Designing a helical minibinder against a bacterial STAS domain

The site on this bacterial STAS domain-containing protein poses a problem of mixed chemistry. Its helices expose aliphatic and aromatic side chains among serines, charged residues and loops, so a binder must cover nonpolar surface without leaving polar groups buried and unpaired. The starting design was a 69-residue minibinder of three helices. Nothing was tested at the bench, and all structures and effects on binding are a model's predictions.

Target sequence: MTKENYTENMLTIEVEESEEVINIKLLGKSIDRTPGAFITPILNRALEKSSADKKELVLNFLDLKFMNSSTVAPLVKILDRAKRGDNRVTILYHKNLNWQELSFSALIVFQTRDQRIQIKGI

Starting binder: QEEEEELEEFLKFFEEFFEELDEIFKNNKDPDPEQLRKFKKTIKKLYKARAEVNPEEKEFFEEFLKELQ

In silico complex, binder last:
Amino acid sequence: MTKENYTENMLTIEVEESEEVINIKLLGKSIDRTPGAFITPILNRALEKSSADKKELVLNFLDLKFMNSSTVAPLVKILDRAKRGDNRVTILYHKNLNWQELSFSALIVFQTRDQRIQIKGI
Amino acid sequence: QEEEEELEEFLKFFEEFFEELDEIFKNNKDPDPEQLRKFKKTIKKLYKARAEVNPEEKEFFEEFLKELQ
């Protein structure tokens, strides 16, 4: 099991890899106007490793307090890439937080019928 | 080509949708009932569009339409 932390501005991304799962947890607030330079390389590397090692990629938003609209573009691009590839991806979000429920309900369009890509409210 | 057009349409839709959410939530506000209804209506339109374009996923997205109230 490996654990890495990346912090920029008020956003922390924790990457924890086990034998079966690559777990990416977002914490704090994503308020940067151009967060893609920070987020995209981390998520792309995780997608590539999840495919190469055949591990599930879990994106955990449960502790994220806020994300702005600029943060959505890198997320949409990662989900689109995963949908077109062979990745198994699960997004976890807090359905009792209004901003997360609205945000992730819109992203449900990336879910696949075979549940290879799942967006789950908890 | 079709895949690139689909991604660009999603990005445009999500930019507009999330900028509106930003305006509400940046001041620690919750949406009022009218704003909430508007956002849910927009999400329902998105689900219906996906169900119409992808027949193999139609039943899947129609299930989410029932859950979205």
């Amino acid at each position: 099991m490996t654990k890495e932390n990346y912090t920029e501005n008020m956003l922390t991304i924790e990457v924890e890899e086990s034998e079966e799962v690559i777990n990416i947890k977002l914490l704090g607030k994503s308020i940067d106007r151009t967060p893609g330079a920070f987020i995209t390389p981390i998520l792309n590397r995780a997608l590539e490793k999840s495919s190469a090692d055949k591990k599930e990629l879990v994106l955990n938003f449960l502790d994220l307090k806020f994300m702005n609209s600029s943060t959505v573009a890198p997320l949409v691009k990662i989900l689109d890439r995963a949908k077109r590839g062979d990745n198994r991806v699960t997004i976890l979000y807090h359905k009792n937080l209004n901003w997360q429920e609205l945000s992730f309900s819109a992203l449900i369009v990336f879910q696949t019928r075979d549940q290879r890509i799942q967006i789950k409210g908890i | 080509q079709e895949e690139e057009e689909e991604l660009e349409e999603f990005l445009k839709f999500f930019e507009e949708f999330f900028e509106e959410l930003d305006e509400i939530f940046k001041n620690n506000k919750d949406p009022d009932p009218e704003q909430l209804r508007k956002f849910k209506k927009t999400i329902k339109k998105l689900y219906k569009a996906r169900a119409e374009v992808n027949p193999e996923e139609k039943e899947f997205f129609e299930e989410f339409l029932k859950e979205l109230q």

Each round made substitutions in the current lead, initially the starting design. Of the residues discussed, those numbered 66 and above belong to the target and the rest to the binder.

1. F18P+I43Q was strongly disfavored by the calculation. Binder F18 had rested against target S69, V72 and S103, and I43 against S105 and A106, but the variant could not be placed reliably. Proline probably disrupted the first helix, although the polar glutamine may also have contributed.

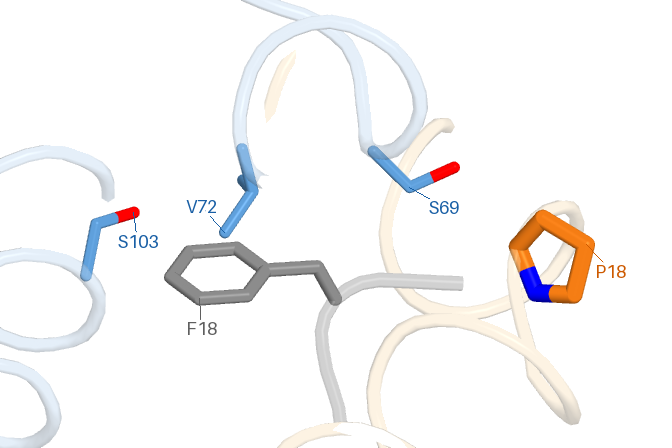
F18P overlaid on the earlier pose near target S69, V72 and S103, with the old side chain gray, the new one orange and target residues blue. These views use one predicted model apiece and draw its polar contacts as dashes; the text counts only contacts that most of the models share.

2. D22N+R50M scored above the starting design and became the current lead. D22 had touched only target N68, whereas N22 also reached F66 and hydrogen-bonded to the backbone of M67 and S69. M50 replaced a positive charge near target K83 with a nonpolar contact to V109. Better hydrogen bonding, relief of repulsion or both could explain the gain.

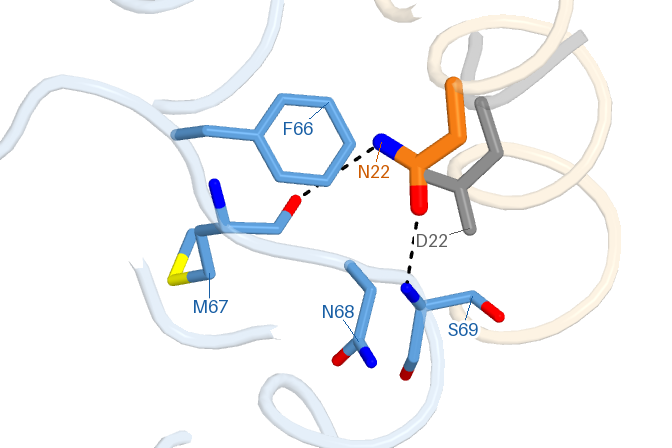
D22N beside target F66, M67, N68 and S69.

3. L21V+E57D lowered predicted affinity and was dropped. The shorter valine left target L102 and S103 for W99, while D57 formed a salt bridge with R113. The lost leucine packing plausibly outweighed the new ion pair.

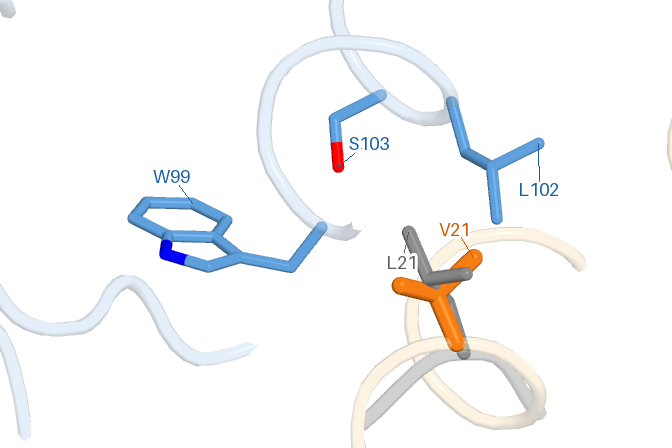
L21V with target W99, L102 and S103.

4. F14W+E56Y was expected to hurt binding severely. Binder F14 had sat among target V72, V76, A106, L107 and F110, and the E56 backbone had hydrogen-bonded to R113. Tryptophan may have been too large for this patch, but no dependable complex emerged to show it.

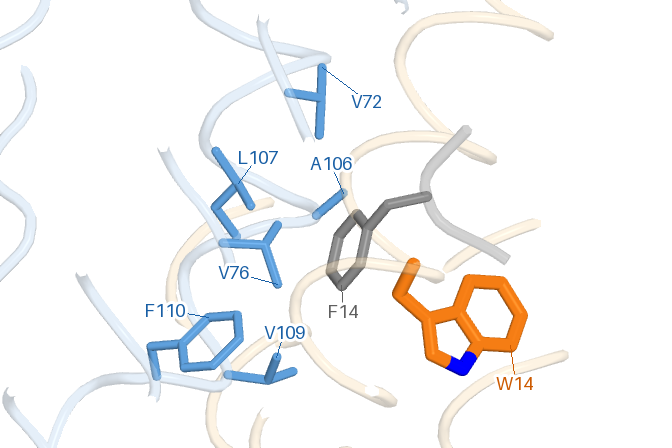
F14W overlaid on the earlier pose among target V72, V76, A106, L107 and F110.

5. L7H+Y47T+F61W scored far below the current lead, and its binding mode was uncertain. Y47 had covered target I108 and V109 and hydrogen-bonded to the S105 backbone, a reach that threonine probably could not match. Disturbing the contacts of L7 with target D80 and of F61 with V109 may have added to the loss.

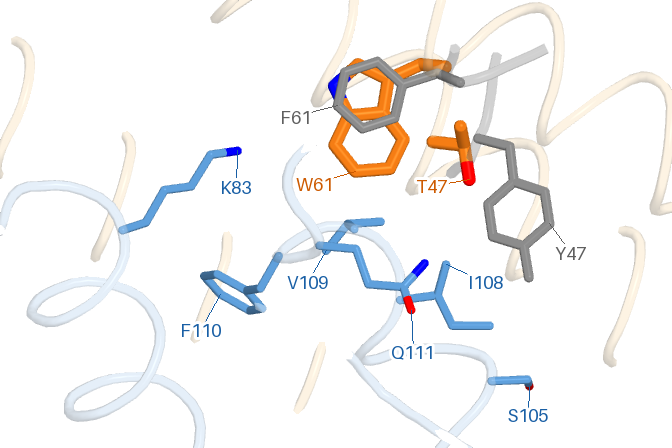
F61W and Y47T near target S105, I108 and V109.

6. E57D+F60M+F61Y was favored by the calculation and carried forward. D57 again formed a salt bridge with target R113, which E57 had only grazed. M60 kept Q111 and T112 but released R113, and Y61 stayed on V109. The ion pair was a plausible contributor, and its presence here pointed to L21V as the liability in round 3.

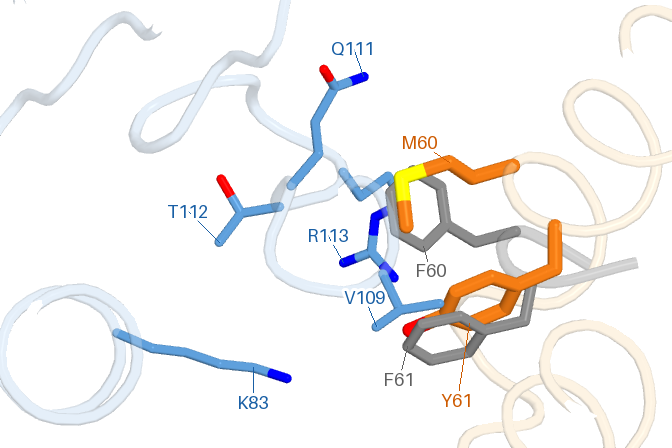
F60M and F61Y near target V109, Q111, T112 and R113.

7. F18L+F39V was predicted to be highly deleterious. L18 retained target S69 and V72 and added M67, but no longer reached S103 or L107. V39 still touched L102. The smaller aliphatic side chains presumably filled the interface less completely than the two rings.

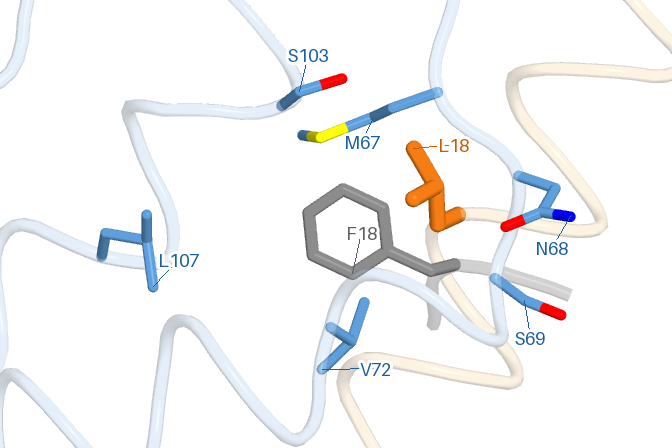
F18L among target M67, S69, V72, S103 and L107.

8. F10L+F14Y raised predicted affinity, and the variant became the current lead. Y14 preserved the nonpolar contacts of phenylalanine and added a hydrogen bond to the backbone of target A106. Binder position 10 made only glancing contact before and after, so the tyrosine hydroxyl offered the more visible explanation, though it was not tested alone.

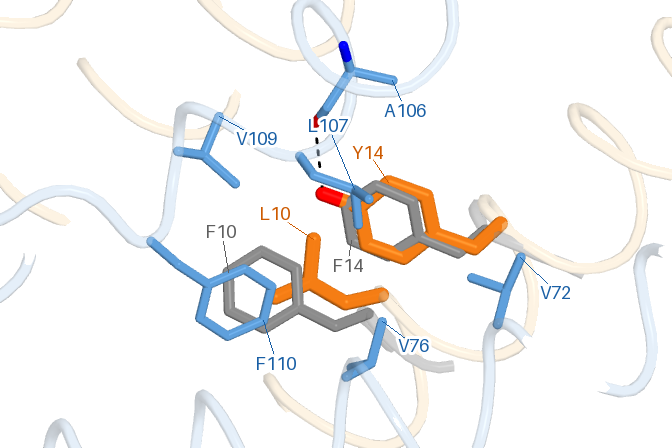
F14Y and F10L near target V76, A106, L107 and F110.

9. L11I+L21V+F25V scored far below the current lead. I11 added target K77 to its contacts with A73 and V76, and V21 added W99. V25 kept W99 but traded N98 and L102 for F66, and binder N22 lost its packing against N68. Shrinking two neighboring side chains probably left the surface around target L102 poorly covered.

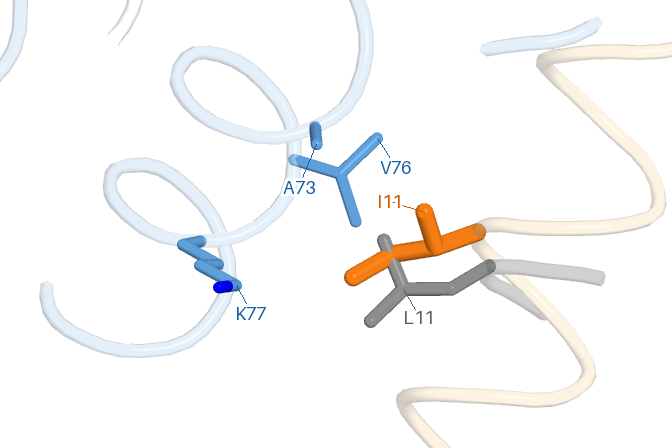
L11I beside target A73, V76 and K77.

10. With L11I+I43Y, predicted affinity was much lower. I11 again reached target K77, and Y43 kept S105 and A106 while adding packing and a backbone hydrogen bond at L102. Elsewhere, binder F18 lost L107 and D57 lost its packing against R113. The bulky tyrosine may have shifted the binder at a cost that its new bond could not repay.

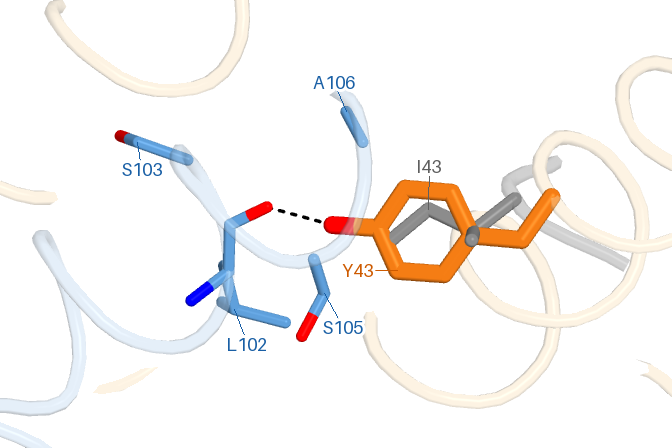
I43Y with target L102, S103, S105 and A106.

11. L11I+Y14I+E59D was predicted to be roughly neutral and was not retained. I14 touched only target V72 and L107, giving up the A106 hydrogen bond, while I11 added K77 and D59 made a new salt bridge with R113. Gains may have offset losses. In this combination a ring at binder position 14 appeared dispensable, and L11I tolerable.

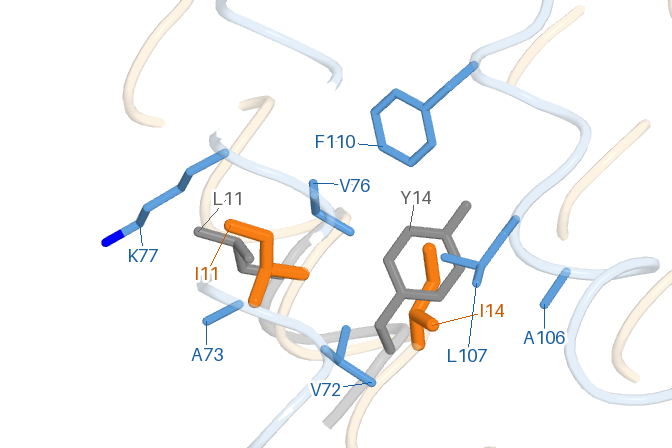
Y14I and L11I near target V72, V76, K77, A106 and L107.

12. L10Y+F17L was disfavored by the calculation. Y10 found no stable partner, and L17 only brushed target A106, against which F17 had rested. Binder D30 also lost its hydrogen bond to N98. Thinner coverage of the small alanine was one possible cause.

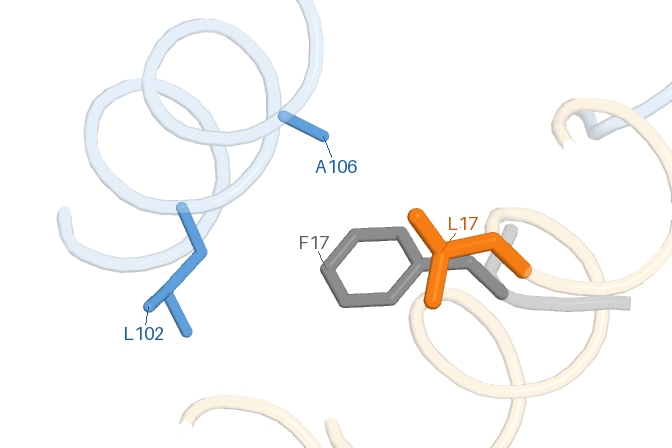
F17L near target L102 and A106.

13. L21V+I43Y was expected to hurt binding greatly. V21 withdrew from target L102, while Y43 again bonded to that residue's backbone. Binder L36 lost L102 and F18 lost L107, suggesting once more that tyrosine gained its contacts at the expense of other packing.

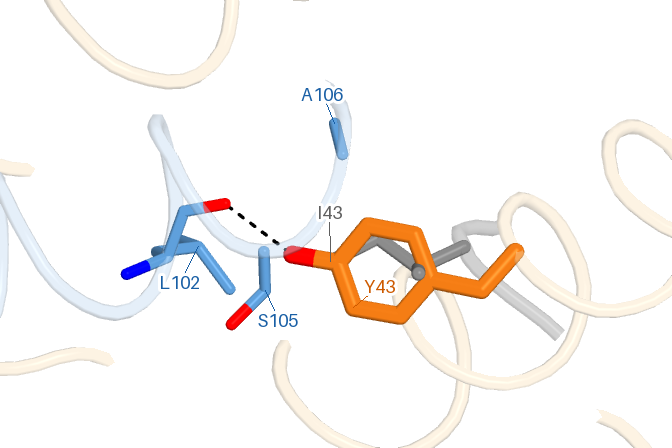
I43Y against target L102, S105 and A106.

14. L7I+L11D+F39R was predicted to be strongly deleterious, and the model found no convincing arrangement for the complex. L7 had lain against target D80, L11 against A73 and V76, and F39 against L102. Placing charges at the latter two nonpolar sites probably carried a heavy desolvation cost.

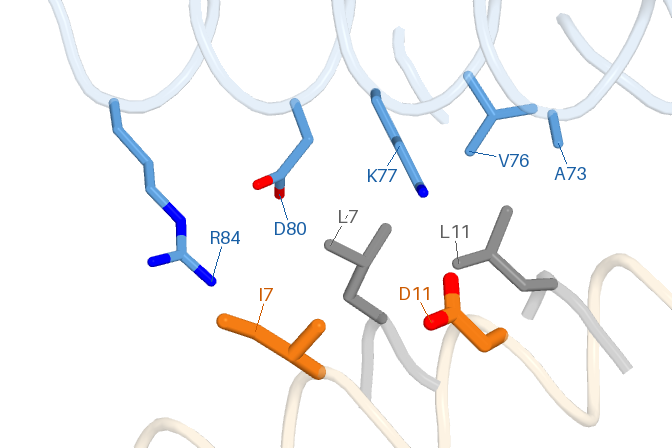
L11D and L7I overlaid on the earlier pose near target A73, V76 and D80.

15. Y14I+I43Y gave far lower predicted affinity. I14 retained only target V72, and Y43 bonded to the L102 backbone as before. Binder F18 again lost L107, and L36 lost L102. The recurrence of a large penalty with different partner substitutions implicated I43Y.

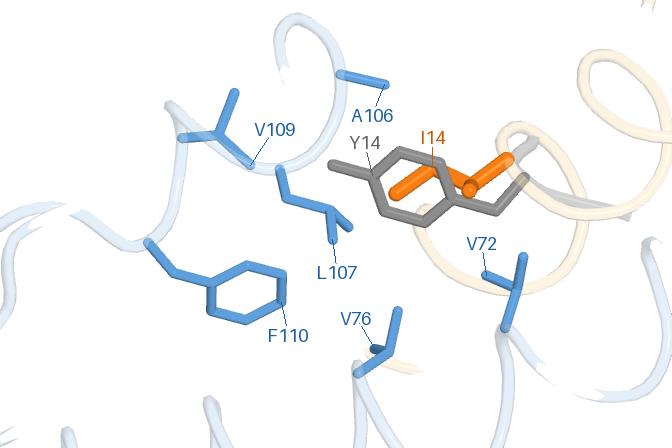
Y14I among target V72, V76, A106, L107 and F110.

16. L21V+I43K was heavily disfavored by the calculation. V21 touched target W99 and L102, and K43 stayed on A106 and hydrogen-bonded to S105. However, binder Y47 lost its own bond to the S105 backbone, and F18 lost L107. Lysine may have disturbed its neighbors, although its effect could not be separated from that of L21V.

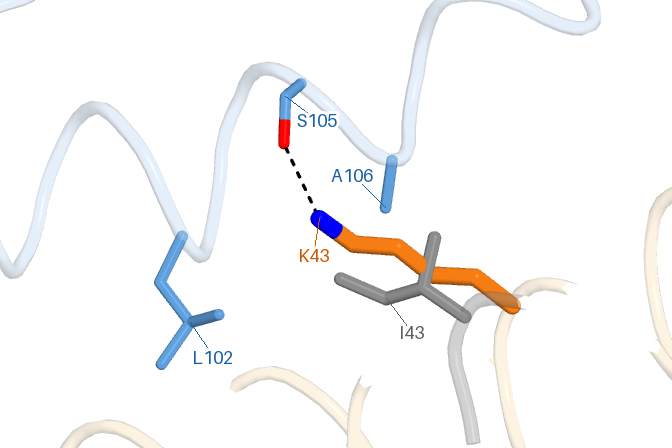
I43K beside target L102, S105 and A106.

17. F18I+F39W scored far below the current lead. I18 fell short of target L107, while W39 remained on L102. Binder Y14 lost F110, and its hydrogen bond moved from the backbone of A106 to that of S103. As in round 7, an aliphatic residue seemed a poor replacement for F18, though position 39 changed both times.

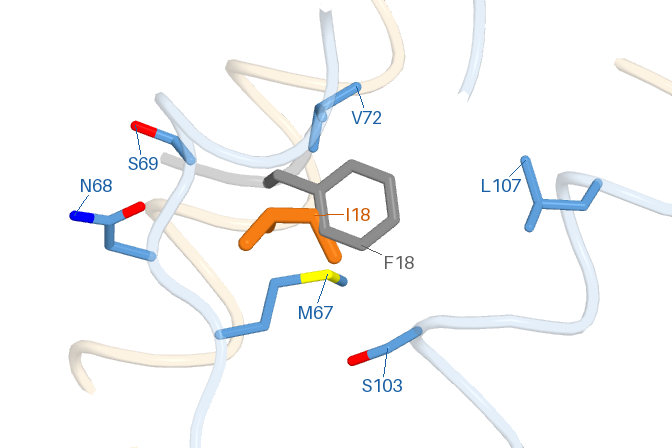
F18I among target S69, V72, S103 and L107.

The best design came from round 8 and carried F10L+F14Y+D22N+R50M+E57D+F60M+F61Y. Its predicted affinity was far higher than that of the starting design, and its interface was modelled with confidence.

Final binder: QEEEEELEELLKFYEEFFEELNEIFKNNKDPDPEQLRKFKKTIKKLYKAMAEVNPEDKEMYEEFLKELQ

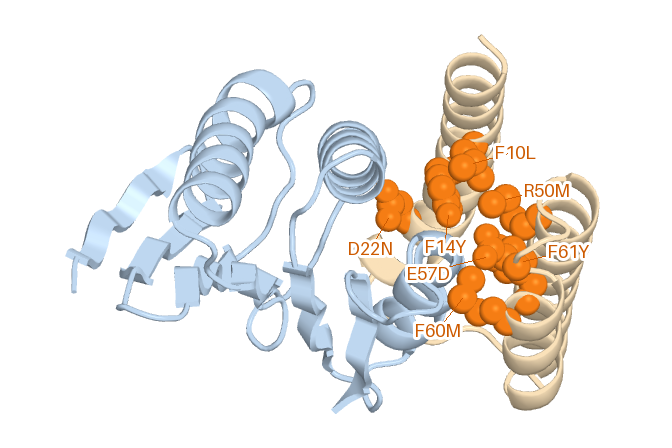
The final complex, with the target pale blue, the binder pale orange and side chains that differ from the start as orange spheres.

The predictions favor a binder whose first helix lays a continuous nonpolar face across the target: L11 on A73 and V76, Y14 among V72, V76, L107 and F110, F17 on A106, and F18 reaching L107. Full-sized hydrophobic side chains at binder positions 21, 25 and 39 surround target L102, while I43 covers S105 and A106, and Y47 and M50 meet V109. At the margins, the favored designs pair a neutral amide at position 22 with the target backbone and an aspartate at 57 with R113.

Because substitutions always came in groups, these individual preferences remain inferences. The predictions argue against proline in the first helix, charges at binder positions 11, 39 and 43, a positive charge near target K83, smaller residues at 17, 18, 21 and 25, tryptophan at 14 and tyrosine at 43. Added hydrogen bonds tended to be favored only when the surrounding nonpolar packing was preserved.